User: The target is a MIP18 family-like domain-containing protein from Leptospiraceae: MLEAPTNMLEEQIYEEIKKVEDPEIGISVAELGLIYRIKVEGSKAKIDMTYTSMACPAGPQMKQQIKDHTLRVEGITDAQVEVVWIPKWDPREMATEEAKMDLGIFD

The starting design is a minibinder of 89 residues: SGYLSREEARVEIRDIYLALGYDQPAIQAAQLFDAVSEDMLDERFQRDYREIRREFRRGRSEGRRKRIFQRLRRLFIRLYKRLRAARRQ

This is the structural model for those sequences.
Amino acid sequence: MLEAPTNMLEEQIYEEIKKVEDPEIGISVAELGLIYRIKVEGSKAKIDMTYTSMACPAGPQMKQQIKDHTLRVEGITDAQVEVVWIPKWDPREMATEEAKMDLGIFD
Amino acid sequence: SGYLSREEARVEIRDIYLALGYDQPAIQAAQLFDAVSEDMLDERFQRDYREIRREFRRGRSEGRRKRIFQRLRRLFIRLYKRLRAARRQ
Repeated sequence: MLEAPTNMLEEQIYEEIKKVEDPEIGISVAELGLIYRIKVEGSKAKIDMTYTSMACPAGPQMKQQIKDHTLRVEGITDAQVEVVWIPKWDPREMATEEAKMDLGIFD
Repeated sequence: SGYLSREEARVEIRDIYLALGYDQPAIQAAQLFDAVSEDMLDERFQRDYREIRREFRRGRSEGRRKRIFQRLRRLFIRLYKRLRAARRQ
């Protein structure tokens, strides 16, 4: 993530979101570096995420799955998932080493 | 011999990914095999791949599809790490 979790609820949300996968690759959205920020205020969570491309056909499904997984966390009653495009997704900087293998980034 | 050559493994694993509906992973796996040497496909790789192939041949379900994908991915992570270590030398 671009911004680290700052409390236990944010960490628990991130652990749930790790279970959401890009359906084309089967790799966690967290490993791909698609989750930019998780913020919790009271019982409400806001997640900033992005897509690997602007033409991602699985985008709405991933967005909904992220919302659904966020709502599984005890203490969260509302979740807003926002798709953002800034900063531009850069897997060389944002993906895990293992996810880079899946993306064909071998340098 | 009893070991799969790099080209044999490349074709078979590509075909497994395609049969499971993983088009992009099939492309990336082929690229990884183009970069590795035959000796990186060691006895452990050969044994683990044969077990995955056996599971694939038993049939396909959503749970089995995901499990086969994750097993292949773990196999490839080990291969990828060997490639990276070799390139640092």

What is the site like?

Expert: It spans two stretches of the target. One holds loop residues E21, P23, E24, I25, G26 and I27, plus helical E31. The other runs along a helix from E97 to L103, then into a loop with G104, I105 and F106. Both mix acidic and hydrophobic side chains. The structures are computed, and every effect rests on a prediction model's rating of the interface, not on measurement.

User: Take the best design so far as the baseline for each mutant. What does the binder swap F76M do?

Expert: F76 is in helix 4, and its contacts are unknown because the starting design cannot be placed reliably on the target. The mutant is far more likely to bind, by the model, and becomes the baseline. M76 rests against target M101, where a flexible side chain probably fits more easily than a rigid ring.

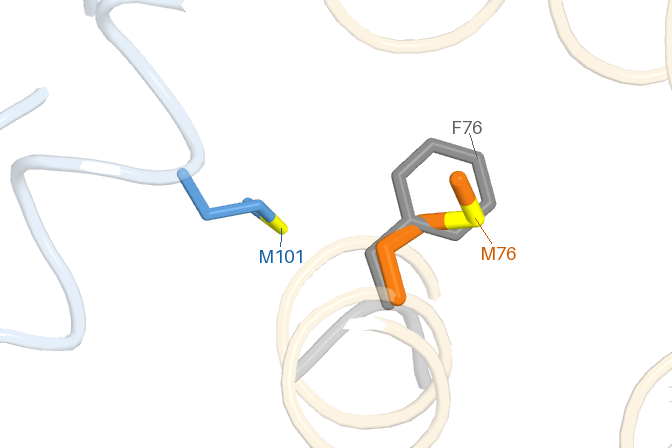
F76M beside target M101, with the old side chain gray, the new one orange and target residues blue. These views use one predicted model apiece and draw its polar contacts as dashes; the description keeps to bonds found in a majority of the models.

User: What about P25Y?

Expert: P25, in binder helix 2, lies against target I25. The model makes this mutant far less likely to bind, so proline stays. No dependable pose emerges, though tyrosine may simply be too bulky here.

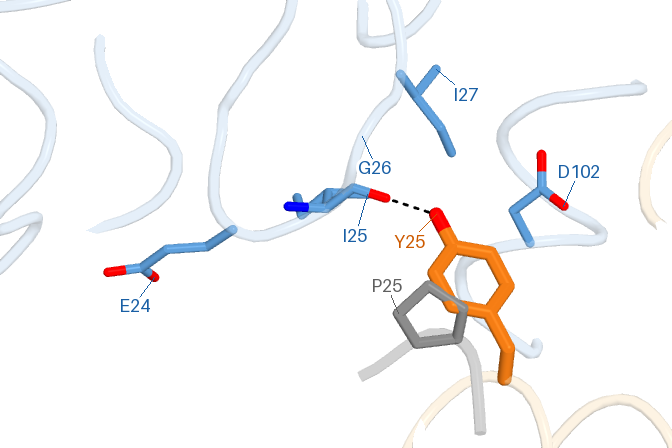
P25Y with target E24, I25, G26, I27 and D102.

User: And R73I?

Expert: R73, in binder helix 4, contacts target I27 and D102 and forms salt bridges with target E31 and D102. Predicted binding becomes far less likely, and the swap is dropped. The mutant has no trustworthy placement, plausibly because a short, uncharged side chain cannot pair with either acid.

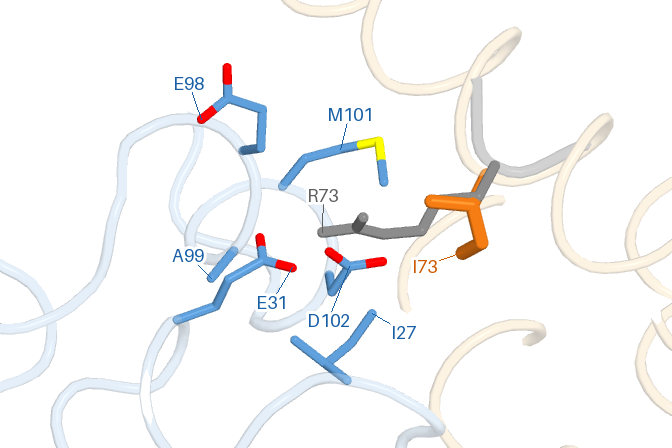
R73I laid onto the baseline's pose, with target I27, E31 and D102.

User: How does Q28A fare?

Expert: Q28, in binder helix 2, meets target D102, L103 and G104. With alanine the design is more likely to bind, by the model, and this is the new baseline. A28 keeps only the contact with target D102. Binder Y22 now reaches target I25, binder F69 reaches target I27, and binder Q24 hydrogen-bonds to the backbone of target L103. Binder Y80 and R84 lose hydrogen bonds to the target backbone at I105 and D107. The smaller residue seems to let the binder settle differently.

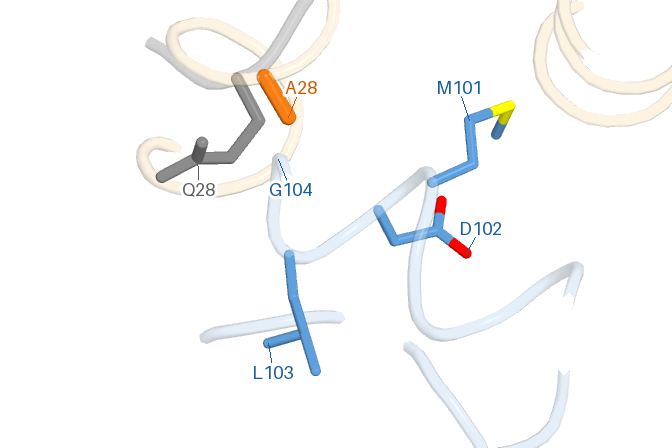
Q28A with target M101, D102, L103 and G104.

User: What happens with L32M/A35L?

Expert: Both are in binder helix 2, where L32 touches target F106 and A35 has no consistent partner. The model finds the pair more likely to bind, so both carry forward. M32 and L35 each contact target F106. Fuller hydrophobic cover of that ring may explain the gain, but neither swap can be credited alone.

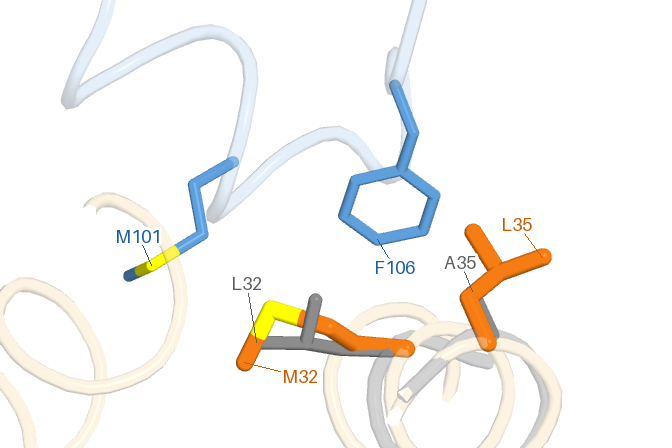
L32M/A35L with target M101 and F106.

User: And L35F/K81R?

Expert: Binder L35 sits against target F106, while K81, in helix 4, only grazes target E98. This mutant is about as likely to bind, by the model, and the baseline stands. F35 still meets target F106, R81 forms a salt bridge with target E98, and binder Q24 shifts its packing from target L103 to I25. An added salt bridge need not mean a net gain.

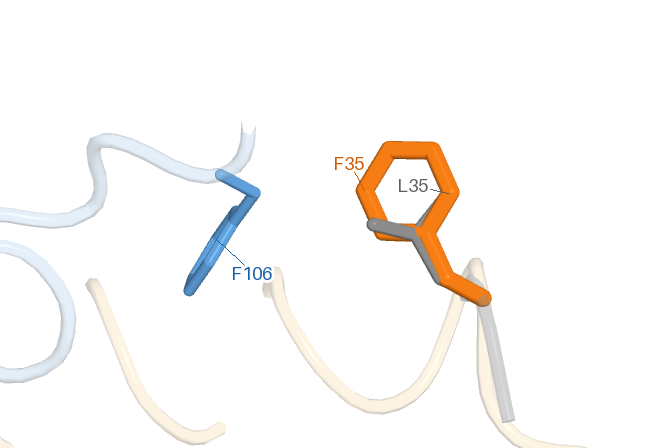
L35F with target F106.

User: What does K66H/R73F do?

Expert: In binder helix 4, K66 forms a salt bridge with target E21, and R73 bridges target E31 and D102. Binding is far less likely in the prediction, so neither swap is kept. The pose is too uncertain to read. Removing positive charges that face acids is a plausible cause, though the two effects cannot be separated.

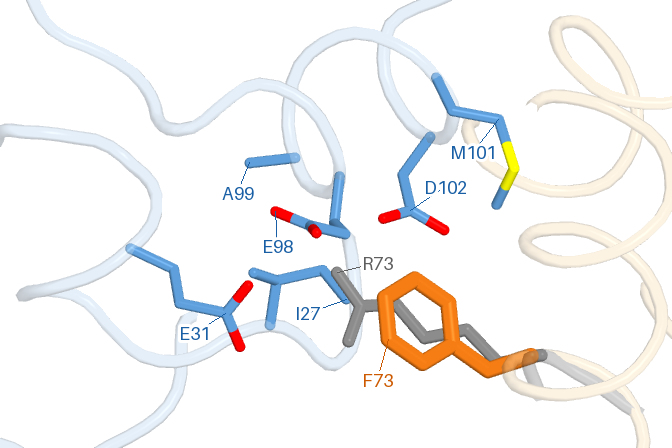
R73F laid onto the baseline's pose, with target I27, E31 and D102.

User: How about D23R/F69H?

Expert: Binder D23, in helix 2, brushes target E24, and F69, in helix 4, covers target G26 and I27. By the model, this mutant is more likely to bind, and it becomes the baseline. R23 still only brushes target E24, while H69 retains just target G26. The contacts do not explain the gain, although replacing an acid with a base near an acidic surface could contribute.

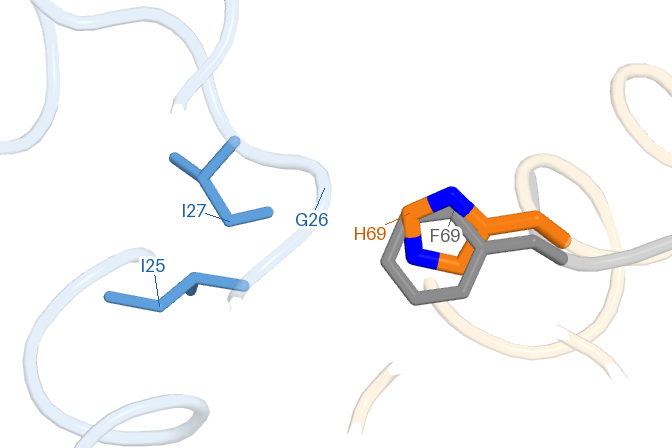
F69H with target I25, G26 and I27.

User: What about R73K/M76E?

Expert: Binder R73 pairs with target E31 and D102, and binder M76 leans on target M101. Together the swaps leave the design far less likely to bind, by the model, and both are discarded. K73 touches target E98 and makes neither salt bridge. E76 still meets target M101 but puts a negative charge near target D102. Other contacts shift too, with binder M32 losing target M101. Lost pairing and charge repulsion may both matter.

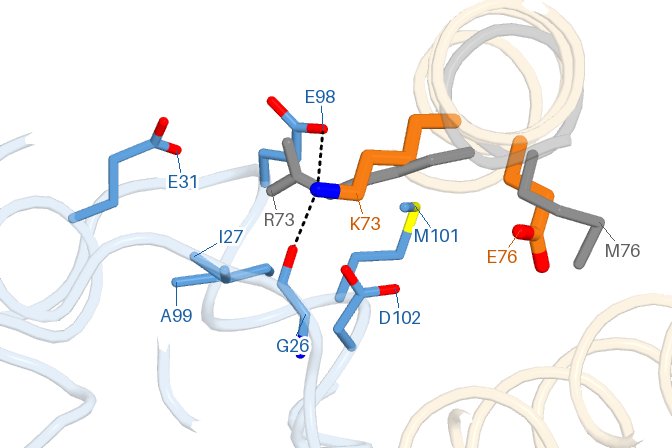
R73K/M76E with target E31, E98, M101 and D102.

User: And R73N by itself?

Expert: Binder R73 lies on target I27 while bridging the two acids. The model rates this mutant less likely to bind, so arginine remains. N73 hydrogen-bonds to target E98, and binder Y80 and K81 pick up target E97. These contacts apparently do not make up for the salt bridges.

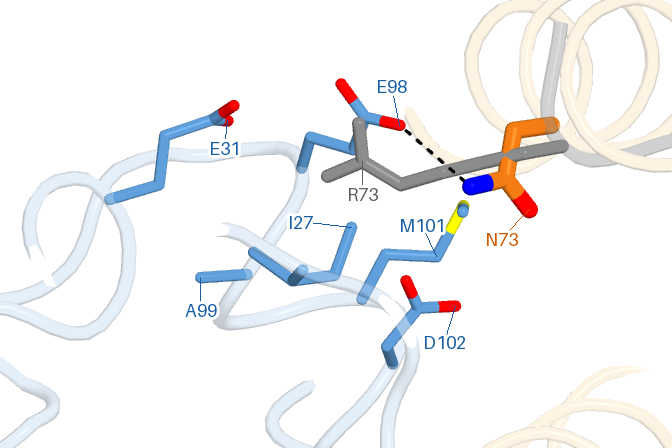
R73N with target I27, E31, E98 and D102.

User: What does Q31S change?

Expert: Q31, in binder helix 2, skims target G104 and F106. The predicted likelihood of binding is essentially unchanged, and the baseline keeps glutamine. S31 skims only target F106, which suggests a peripheral position.

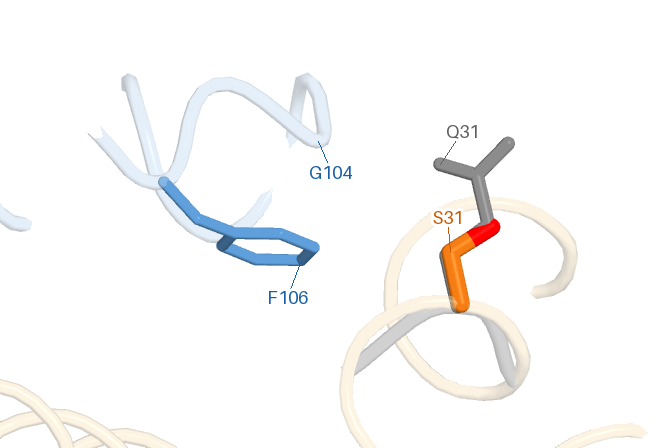
Q31S with target G104 and F106.

User: How does K66N/R73G do?

Expert: In this baseline, binder K66 only just reaches target E21, while R73 holds its salt bridges to target E31 and D102. The mutant comes out far less likely to bind in the model and is set aside. N66 has no steady partner, G73 hardly reaches target M101, and binder P25 gains target D102. Losing the arginine side chain probably contributes, and glycine may loosen the helix, but K66N could share the blame.

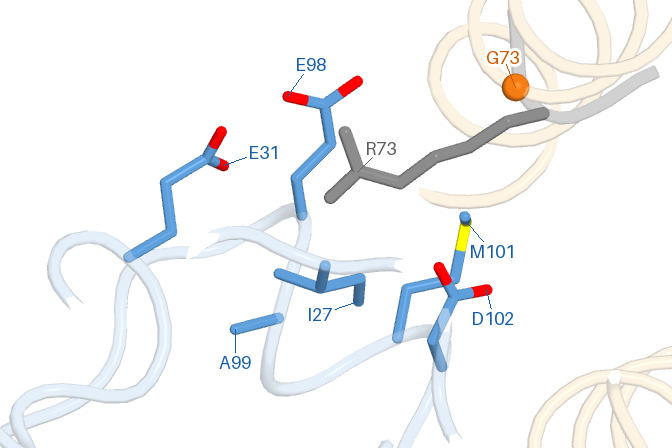
R73G with target I27, E31, M101 and D102.

User: And A28Q/Y80I?

Expert: Binder A28 touches target D102, and Y80, in helix 4, lies against target M101 and F106. The model judges binding far less likely, so the baseline holds. Q28 meets target L103 and G104, and I80 keeps both of tyrosine's partners. Binder Q24 loses its hydrogen bond and packing with target L103, and binder M32 loses target M101. Glutamine may crowd out Q24, consistent with the Q28A result, but the share due to Y80I is unknown.

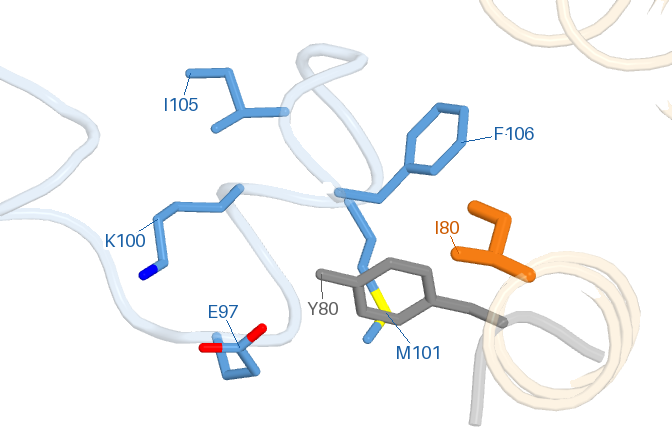
Y80I with target E97, K100, M101, I105 and F106.

User: What about M32L/H69W?

Expert: Binder M32 now touches both target M101 and F106, and binder H69 rests on target G26. This pair is less likely to bind, by the model, and is not adopted. L32 keeps only target F106, while W69 covers target G26 and I27 and hydrogen-bonds to the G26 backbone. The cost could come from losing target M101 or from accommodating the large ring.

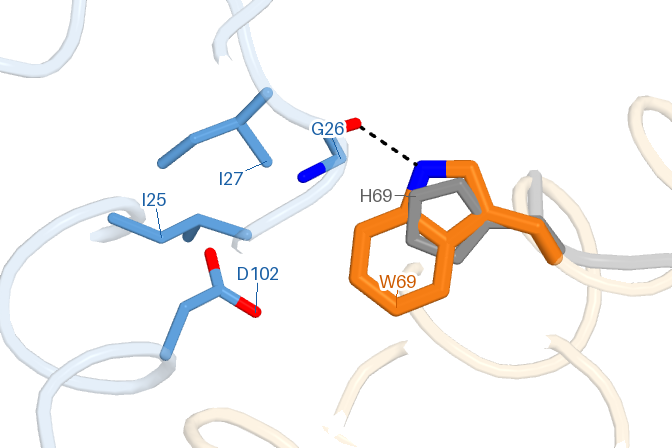
H69W with target I25, G26, I27 and D102.

User: How about Y22L?

Expert: Y22, in a binder loop, sits against target I25 and G26. The model sees the mutant as about equally likely to bind, and tyrosine stays. L22 makes only glancing contact with target P23 through G26, so the ring's packing seems dispensable.

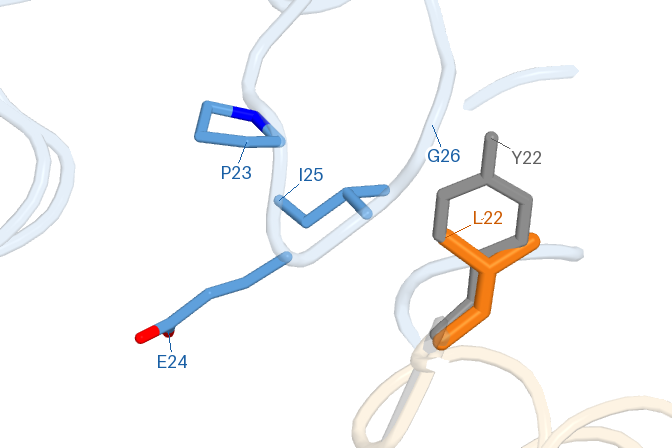
Y22L with target P23, E24, I25 and G26.

User: And R73V?

Expert: Binder R73 again starts on target I27, paired with target E31 and D102. With valine, modelled binding is far less likely, and the baseline is unchanged. V73 contacts target E98 and M101 instead. Binder H69 gains a hydrogen bond to target D102, but binder A28 loses that residue and binder Q24 loses target L103. Without the arginine, the interface appears to slip into a less favorable arrangement.

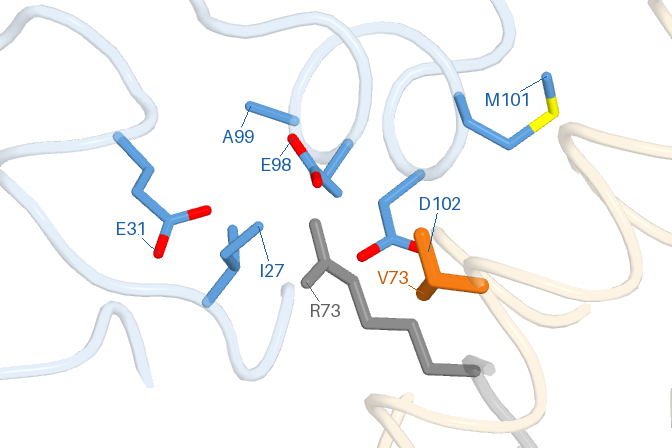
R73V with target I27, E31, E98, M101 and D102.

User: Which design is best overall?

Expert: The one carrying D23R/Q28A/L32M/A35L/F69H/F76M. By the model it is far more likely to bind than the start, and its interface is predicted with confidence. Its sequence is: SGYLSREEARVEIRDIYLALGYRQPAIAAAQMFDLVSEDMLDERFQRDYREIRREFRRGRSEGRRKRIHQRLRRLMIRLYKRLRAARRQ

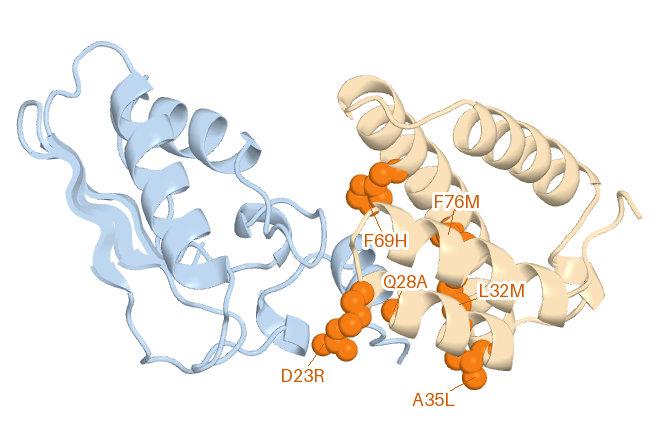
The whole final complex, with the target pale blue, the binder pale orange and side chains that differ from the start as orange spheres.

User: What does this target want from a binder?

Expert: The predictions favor arginine at binder position 73, lying on target I27 and bridging target E31 and D102. Every mutant that replaces it fares worse.

They also favor hydrophobic cover for target M101 and F106: methionine over phenylalanine at binder 76, joined by binder M32, L35, I77 and Y80, whose individual contributions are not isolated. Binder 28 is better as a small alanine, apparently letting binder Q24 reach the backbone of target L103. Binder P25 and H69 meet the target loop at I25 and G26, and binder R84 pairs with target E97. Binder positions 22, 31, 35 and 81 show some tolerance.

In the binder, the predictions argue against losing R73 and against tyrosine at 25 or glutamine at 28. An acid at 76, close to target D102, is also suspect, as are Y80I and M32L/H69W, though that evidence comes only from paired swaps.